Student: What is the target, and how does the starting design sit on it?

Target sequence: MTKDEYVKKLQKYYDDNKLKNTDSYGEGYTDGLAEALDYAIGLAEKLEEPKKVVIPKFIAIDIKYHKNYGSTLRDVLGSTFDQNVESDVYCWFFAADGDENVRKYISAWDNGYEVEKEKKYRVKLPGMIGDNGQQYISKSMDDKLFACAYRDYLEQEFTKEELEKFPNWVQQLEFEEIEDD

Starting binder sequence: SSAAERSRFYMAILQLVDEYQAEFDRIKHRAGTLGELTLDEANRLFGQGVARFVARIDAVVAQ

Modelled complex:
Amino acid sequence: MTKDEYVKKLQKYYDDNKLKNTDSYGEGYTDGLAEALDYAIGLAEKLEEPKKVVIPKFIAIDIKYHKNYGSTLRDVLGSTFDQNVESDVYCWFFAADGDENVRKYISAWDNGYEVEKEKKYRVKLPGMIGDNGQQYISKSMDDKLFACAYRDYLEQEFTKEELEKFPNWVQQLEFEEIEDD
Amino acid sequence: SSAAERSRFYMAILQLVDEYQAEFDRIKHRAGTLGELTLDEANRLFGQGVARFVARIDAVVAQ
Repeated sequence: MTKDEYVKKLQKYYDDNKLKNTDSYGEGYTDGLAEALDYAIGLAEKLEEPKKVVIPKFIAIDIKYHKNYGSTLRDVLGSTFDQNVESDVYCWFFAADGDENVRKYISAWDNGYEVEKEKKYRVKLPGMIGDNGQQYISKSMDDKLFACAYRDYLEQEFTKEELEKFPNWVQQLEFEEIEDD
Repeated sequence: SSAAERSRFYMAILQLVDEYQAEFDRIKHRAGTLGELTLDEANRLFGQGVARFVARIDAVVAQ
């Protein structure tokens, strides 16, 4: 049985019962049926969603590049296997779990993907401790850096890649790693 | 997550829908035809029926 056949049968149950139940008792029955059928349909939608693989950012960039260039999956895999060992994608395919990584690449190409969460850091300003505690490097909407205590509405948490774009003096400061839940 | 597993899930839920409809038909018969229930009593039983149906769906999902 397909999802479409299932949903069609559930809708038919609702429509048939709605036509039969026009009295005051029928309203309570119809409302209860609608809630139950809506729940059952929602579960089918979640069940049919393909599970997206999680891939490193550099693999996501490679997939985007090759799809935009018009390469086929076969062309990408074939050319990668013929490359020297200096390619990051080649090294990823030939790592200890390389078979798994090849399967992830194929699944990401066909079904879409999510990018691995990158570690994030706060940058401590040494000796700058105010009434609200430790001061951190903060970025304005205009990309200007300023000092502020921790605030959940401020841009104060950065990836390693983002930190590399800041002035060199920022990169000399202490980074506090943020633990992901 | 296979097509066969999803089909078994759909068939199991459709079986529960049939049971749910049969339960509500019995309640409606008691309330309307037999006059054994007030509107408030019937609506309470409908609500309990929905709660049981959802719990049984959740049990199928948990497998």

Tutor: The target is a DUF1642 domain-containing protein from Pediococcus. All structures and binding outcomes here are computational estimates, with no measurement behind them.

The 63-residue minibinder lays two helices against a mostly helical surface. On its first helix, R6, Y10 and L14 cover the region where the target's N-terminus meets target L47 and E48. Farther along, binder F24, K28 and A31 reach the area around target Y25 and Y29. The second helix runs back along the target from Y25 to L43. This design is our first parent, and any candidate that outperforms the parent takes its place.

Student: What happens with Y10F/V54F?

Tutor: Binder Y10 nestles among target M1, T2, K3, Y6, A44 and L47 and hydrogen-bonds to E48, while binder V54 rests on target Y39. Predicted binding is far weaker, and the candidate has no reliable placement. Phenylalanine lacks the hydroxyl for the E48 bond and adds bulk at position 54, so either replacement could be responsible.

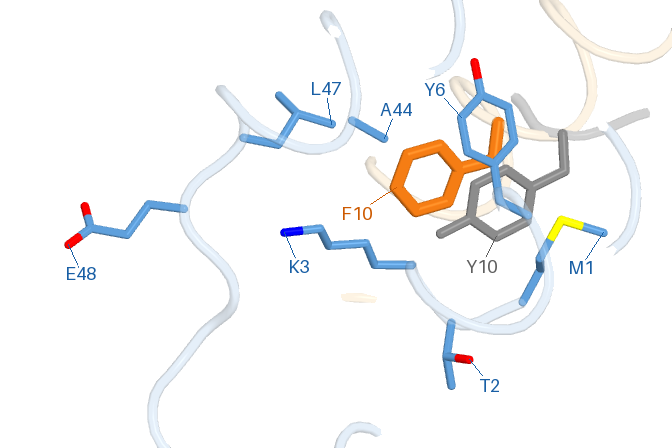
Y10F is shown with the old side chain gray, the new one orange, and target residues including M1, Y6 and E48 blue. In every panel, a dashed line is a polar contact in that particular model; the discussion ignores those that don't recur across predictions.

Student: And Y10R/Y20S?

Tutor: Besides Y10, this changes binder Y20, which touches target L33 and A36 and hydrogen-bonds to the backbone of G32 and L33. The candidate underperforms greatly in silico, with no dependable bound structure. Removing two aromatic rings probably costs packing, though their shares cannot be separated.

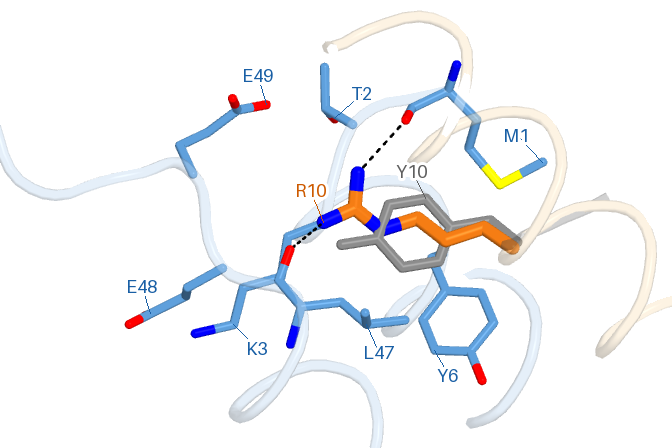
Y10R is shown near target M1, Y6, L47 and E48.

Student: What about Y10N alone, at that site between target Y6 and E48?

Tutor: It is predicted to weaken binding severely, and no convincing complex forms. Asparagine can make hydrogen bonds, but it is probably too short and polar to fill the tyrosine's space while reaching target E48.

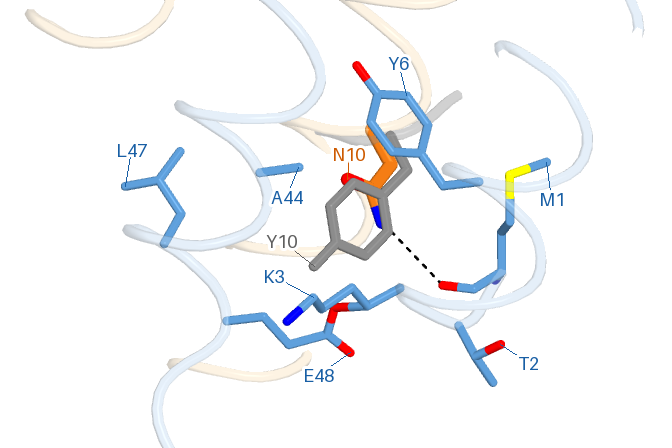
Y10N is shown among target M1, Y6, A44 and E48.

Student: What does F46Y do?

Tutor: Binder F46, on the second helix, lies against target G28 and Y29. The modelled interaction gets stronger, so F46Y joins the parent. Tyrosine keeps both contacts and adds a hydrogen bond to the backbone of target Y25. Glycine's lack of a side chain likely leaves room for a flat ring, whose hydroxyl can then reach the backbone.

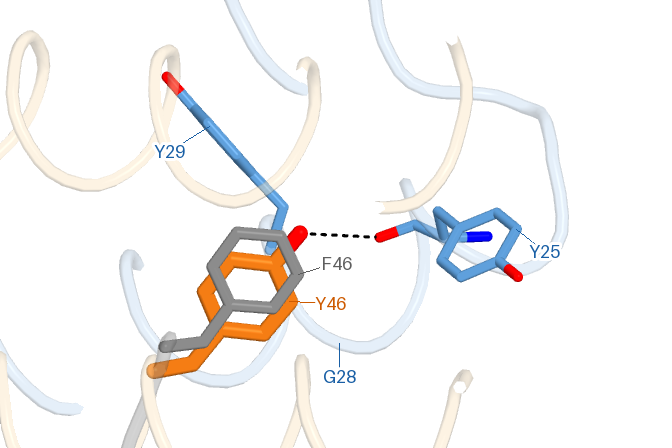
F46Y is shown beside target Y25, G28 and Y29.

Student: How does Y10D/L14Y fare?

Tutor: Binder Y10 still bonds to target E48, and binder L14, a turn away, touches target M1, Y6, K9 and L10. The pair is predicted to be very harmful, leaving the binder's position uncertain. Aspartate may repel E48, and tyrosine may crowd the leucine's site, but neither effect is isolated.

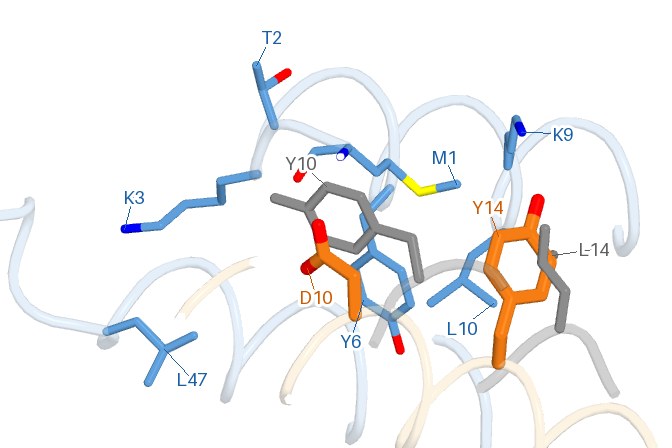
Y10D/L14Y is shown with target M1, Y6, K9 and L10.

Student: And L39K?

Tutor: Binder L39 sits early in the second helix, against target Y25. Predicted binding is weaker. Lysine contacts target S24 instead, and binder K28 also loses its contact with Y25, although binder A42 gains one. Leucine probably makes a better nonpolar cover for that ring.

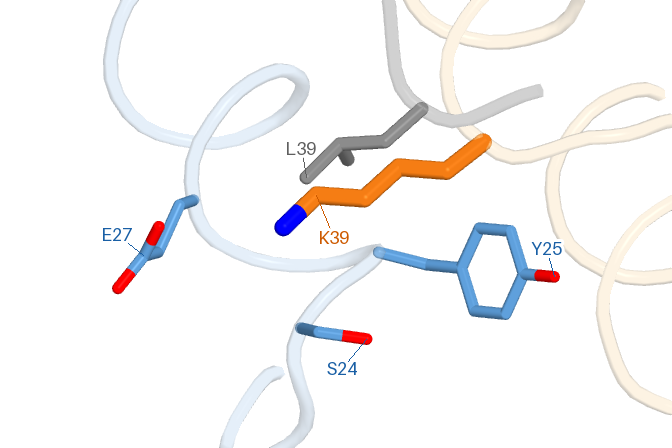
L39K is shown near target S24, Y25 and E27.

Student: What about Y10Q, in place of the ring that touches the target's N-terminus and bonds to E48?

Tutor: The modelled interaction gets much weaker. Glutamine touches target M1 and Y6 and hydrogen-bonds to the M1 backbone, but gives up T2, K3, A44 and E48. Binder R6 also loses its salt bridge to target E48. This suggests that the tyrosine helps hold neighbouring contacts in place.

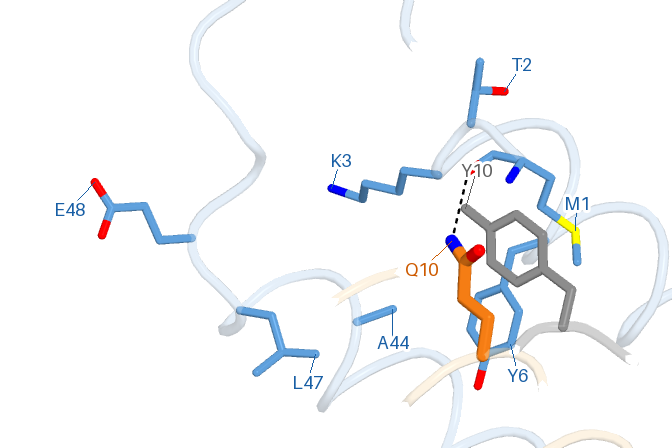
Y10Q is shown among target M1, Y6, A44 and E48.

Student: What comes of S1Q/M11R?

Tutor: Binder S1 only grazes target L47, and binder M11 leans on target M1. Predicted binding is essentially unchanged, so the parent stays. Glutamine remains as peripheral as serine, and arginine just brushes M1. Neither position seems to carry much of the interface.

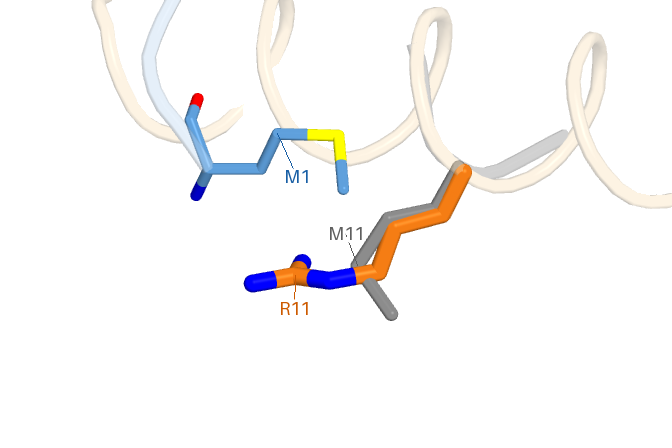
M11R is shown beside target M1.

Student: And R6L/D18S?

Tutor: Binder R6 touches target L47 and forms the salt bridge with E48; in this parent, binder D18 hydrogen-bonds to target Y13. The pair is predicted to be harmless but offers no gain, so it is not kept. Leucine contacts target L47 and E49, while serine has no lasting partner. Both polar links appear dispensable here, perhaps because the leucine's packing compensates.

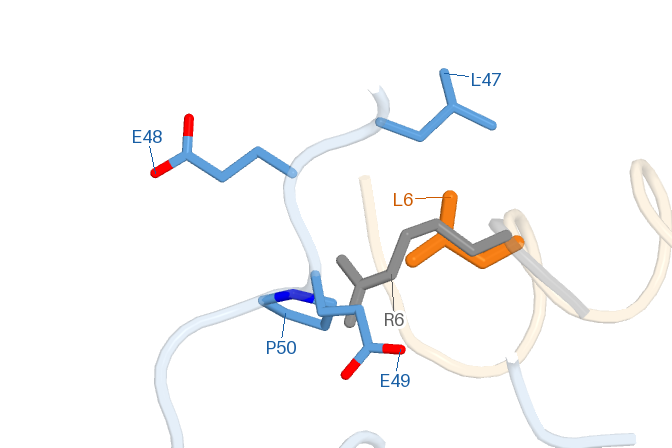
R6L is shown near target L47, E48, E49 and P50, with the old binder overlaid on the new pose.

Student: How does Y10T do in the tyrosine's niche by target M1, Y6 and E48?

Tutor: It underperforms by a wide margin in silico and yields no trustworthy arrangement. Threonine has a hydroxyl, but holds it close to the backbone. As with asparagine and glutamine, the likely deficit is the ring's reach and broad surface.

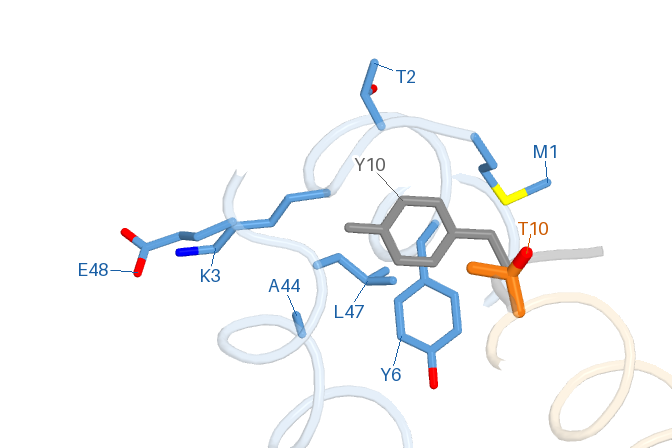
Y10T is shown with target M1, Y6, L47 and E48.

Student: What about D18S/A31I?

Tutor: Binder D18 bonds to target Y13, and binder A31, late in the first helix, touches target Y25. Together the replacements are predicted to weaken binding. Serine loses the bond, isoleucine still meets Y25, and a hydrogen bond from binder D25 to target Y29 disappears. Since D18S is tolerated alongside R6L, the bulkier isoleucine is a plausible cause, but it is not tested alone.

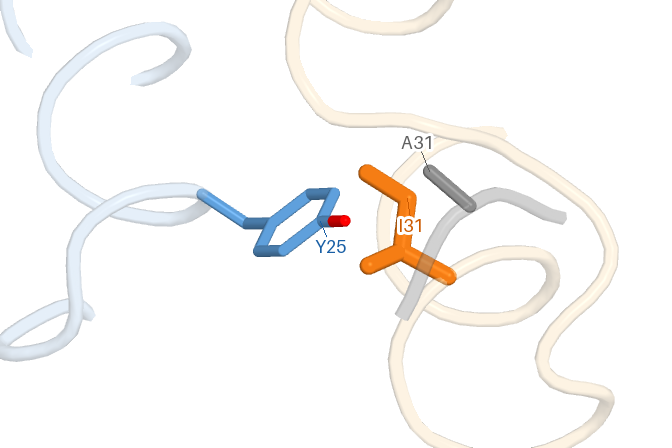
A31I is shown against target Y25.

Student: What does M11W do to the contact with target M1?

Tutor: The modelled interaction stays about level, and the parent is retained. Tryptophan touches M1 as methionine does. Given the similar result with arginine, binder position 11 probably sits at a tolerant edge where extra surface earns little.

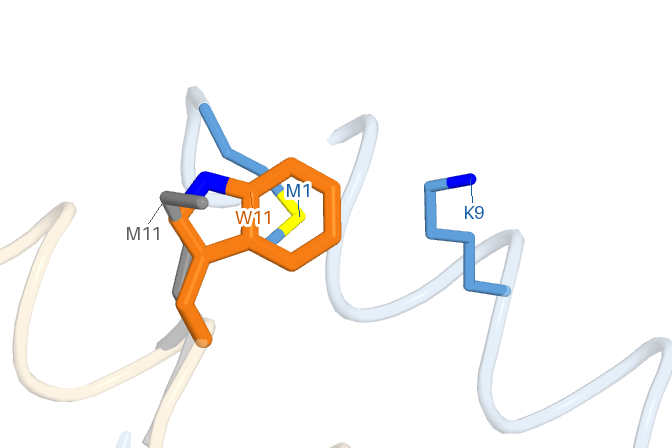
M11W is shown near target M1 and K9.

Student: And V54L, where the valine rests on target Y39?

Tutor: It roughly matches the parent in silico and is not carried forward. Leucine meets the same tyrosine and finds no new partner, so a little more hydrocarbon here seems to add nothing.

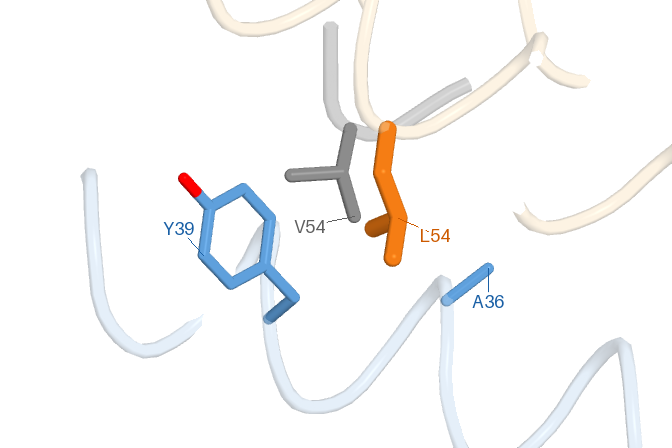
V54L is shown beside target A36 and Y39.

Student: How does Y46V compare?

Tutor: Binder Y46 covers target G28 and Y29 and bonds to the Y25 backbone. This replacement is predicted to be harmful. Valine retains only the Y29 contact. Tyrosine's advantage over both phenylalanine and valine fits a site that favors a long, flat side chain with a polar tip.

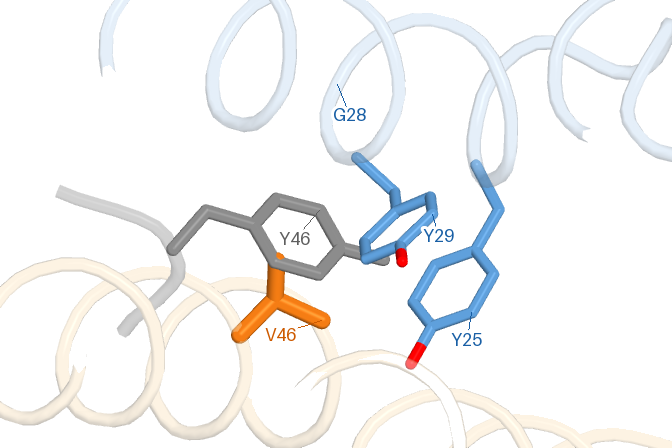
Y46V is shown with target Y25, G28 and Y29.

Student: What happens with R6S/L14R?

Tutor: Binder R6 engages target L47 and E48, while binder L14 fits among target M1, Y6, K9 and L10. Predicted binding is much weaker, with no credible docking to inspect. Arginine would bring charge into a largely nonpolar site beside target K9, which may be costly. Serine could contribute too, since it offers less packing than the leucine tolerated at position 6.

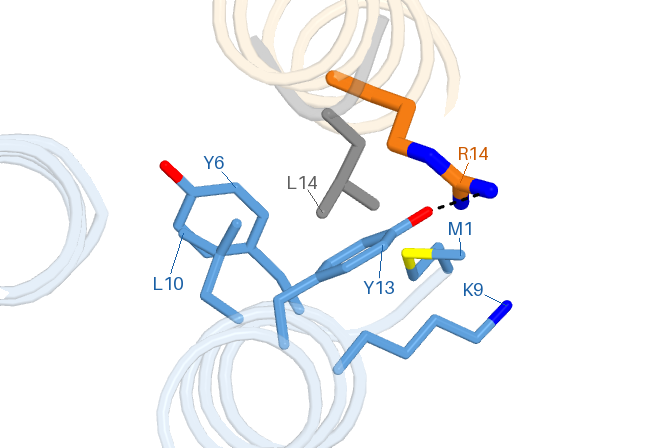
L14R is shown among target M1, Y6, K9, L10 and Y13.

Student: And G32R/V54K?

Tutor: Binder G32 hardly reaches target Y25, and binder V54 sits on target Y39. This candidate outperforms the parent in silico, and both replacements are carried forward. R32 lies against Y25 and forms a salt bridge with target D23, which binder K28 gives up. K54 keeps the Y39 contact and pairs with target E35. Binder D25 also gains a salt bridge to target K20. Long basic side chains likely suit these sites because their stems cover a tyrosine while their tips reach an acid, though the credit cannot be divided.

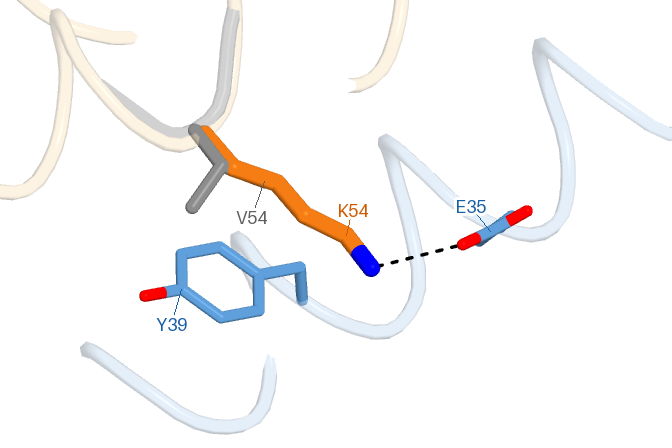
V54K is shown beside target E35 and Y39.

Student: What about Y20L?

Tutor: Binder Y20, despite its contacts in the starting design, has no persistent target partner in this parent. The replacement is predicted to strengthen binding and becomes part of the parent. Leucine only skims target A36, while binder F24 gains a contact with target L33. A smaller side chain may let its neighbour settle in, but leucine's own contacts do not explain the gain.

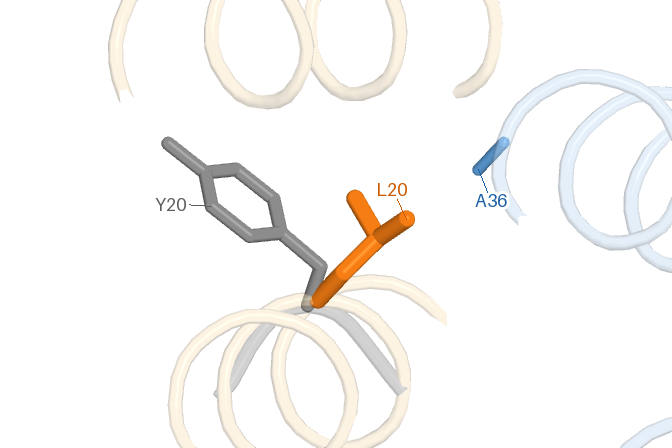
Y20L is shown near target A36.

Student: How does L14F/D25S fare?

Tutor: Binder L14 touches target M1, Y6, K9 and L10. Binder D25 pairs with target K20 and both touches and hydrogen-bonds to Y29. The modelled interaction gets weaker, so the parent stands. Phenylalanine keeps K9 and L10 but loses M1 and Y6; serine keeps the Y29 bond but loses the salt bridge. Poorer fit, lost charge pairing or both could account for it.

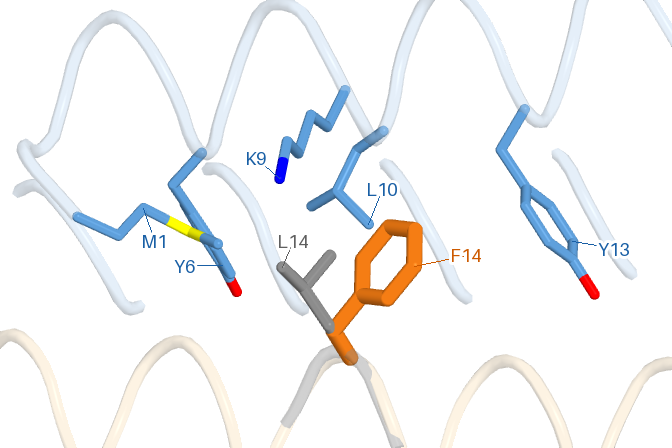
L14F is shown with target M1, Y6, K9, L10 and Y13.

Student: Which design ranks highest overall?

Tutor: The one carrying Y20L/G32R/F46Y/V54K. Its predicted binding is far stronger than the starting design's, and its interface is modelled with confidence.

Its sequence is: SSAAERSRFYMAILQLVDELQAEFDRIKHRARTLGELTLDEANRLYGQGVARFKARIDAVVAQ

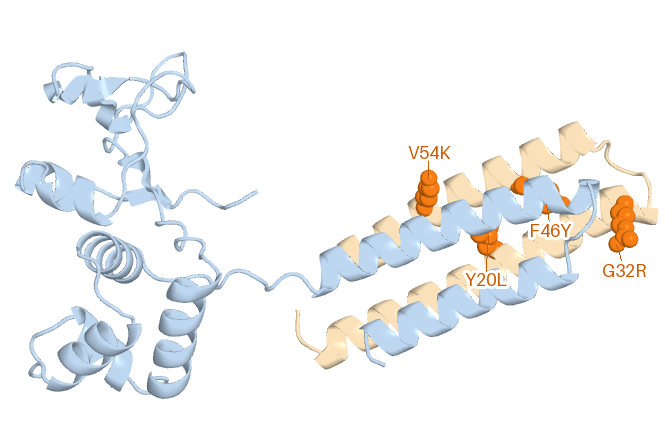
The whole final complex is shown with the target pale blue, the binder pale orange and the side chains that differ from the start as orange spheres.

Student: So what does this target want from a binder?

Tutor: The predictions most clearly favor tyrosine at binder position 10, with its ring against the target's N-terminal region and its hydroxyl reaching target E48. They also favor leucine at 14, though every alternative there comes paired with another replacement. Around target Y25, G28 and Y29, they prefer leucine at binder position 39 and tyrosine at 46. The backbone hydrogen bond from Y46 is absent in the final model, so it may not be the whole reason for that preference.

Basic side chains at binder positions 32 and 54, facing target D23 and E35, are predicted to be helpful together, and leucine is favored over tyrosine at 20. Positions 1 and 11 look permissive, and R6L/D18S is tolerated.

The predictions argue against smaller polar residues at binder position 10, lysine at 39 and valine at 46. More tentatively, they disfavor arginine or aromatic rings at 14, extra bulk at 31 and giving up the acid at 25.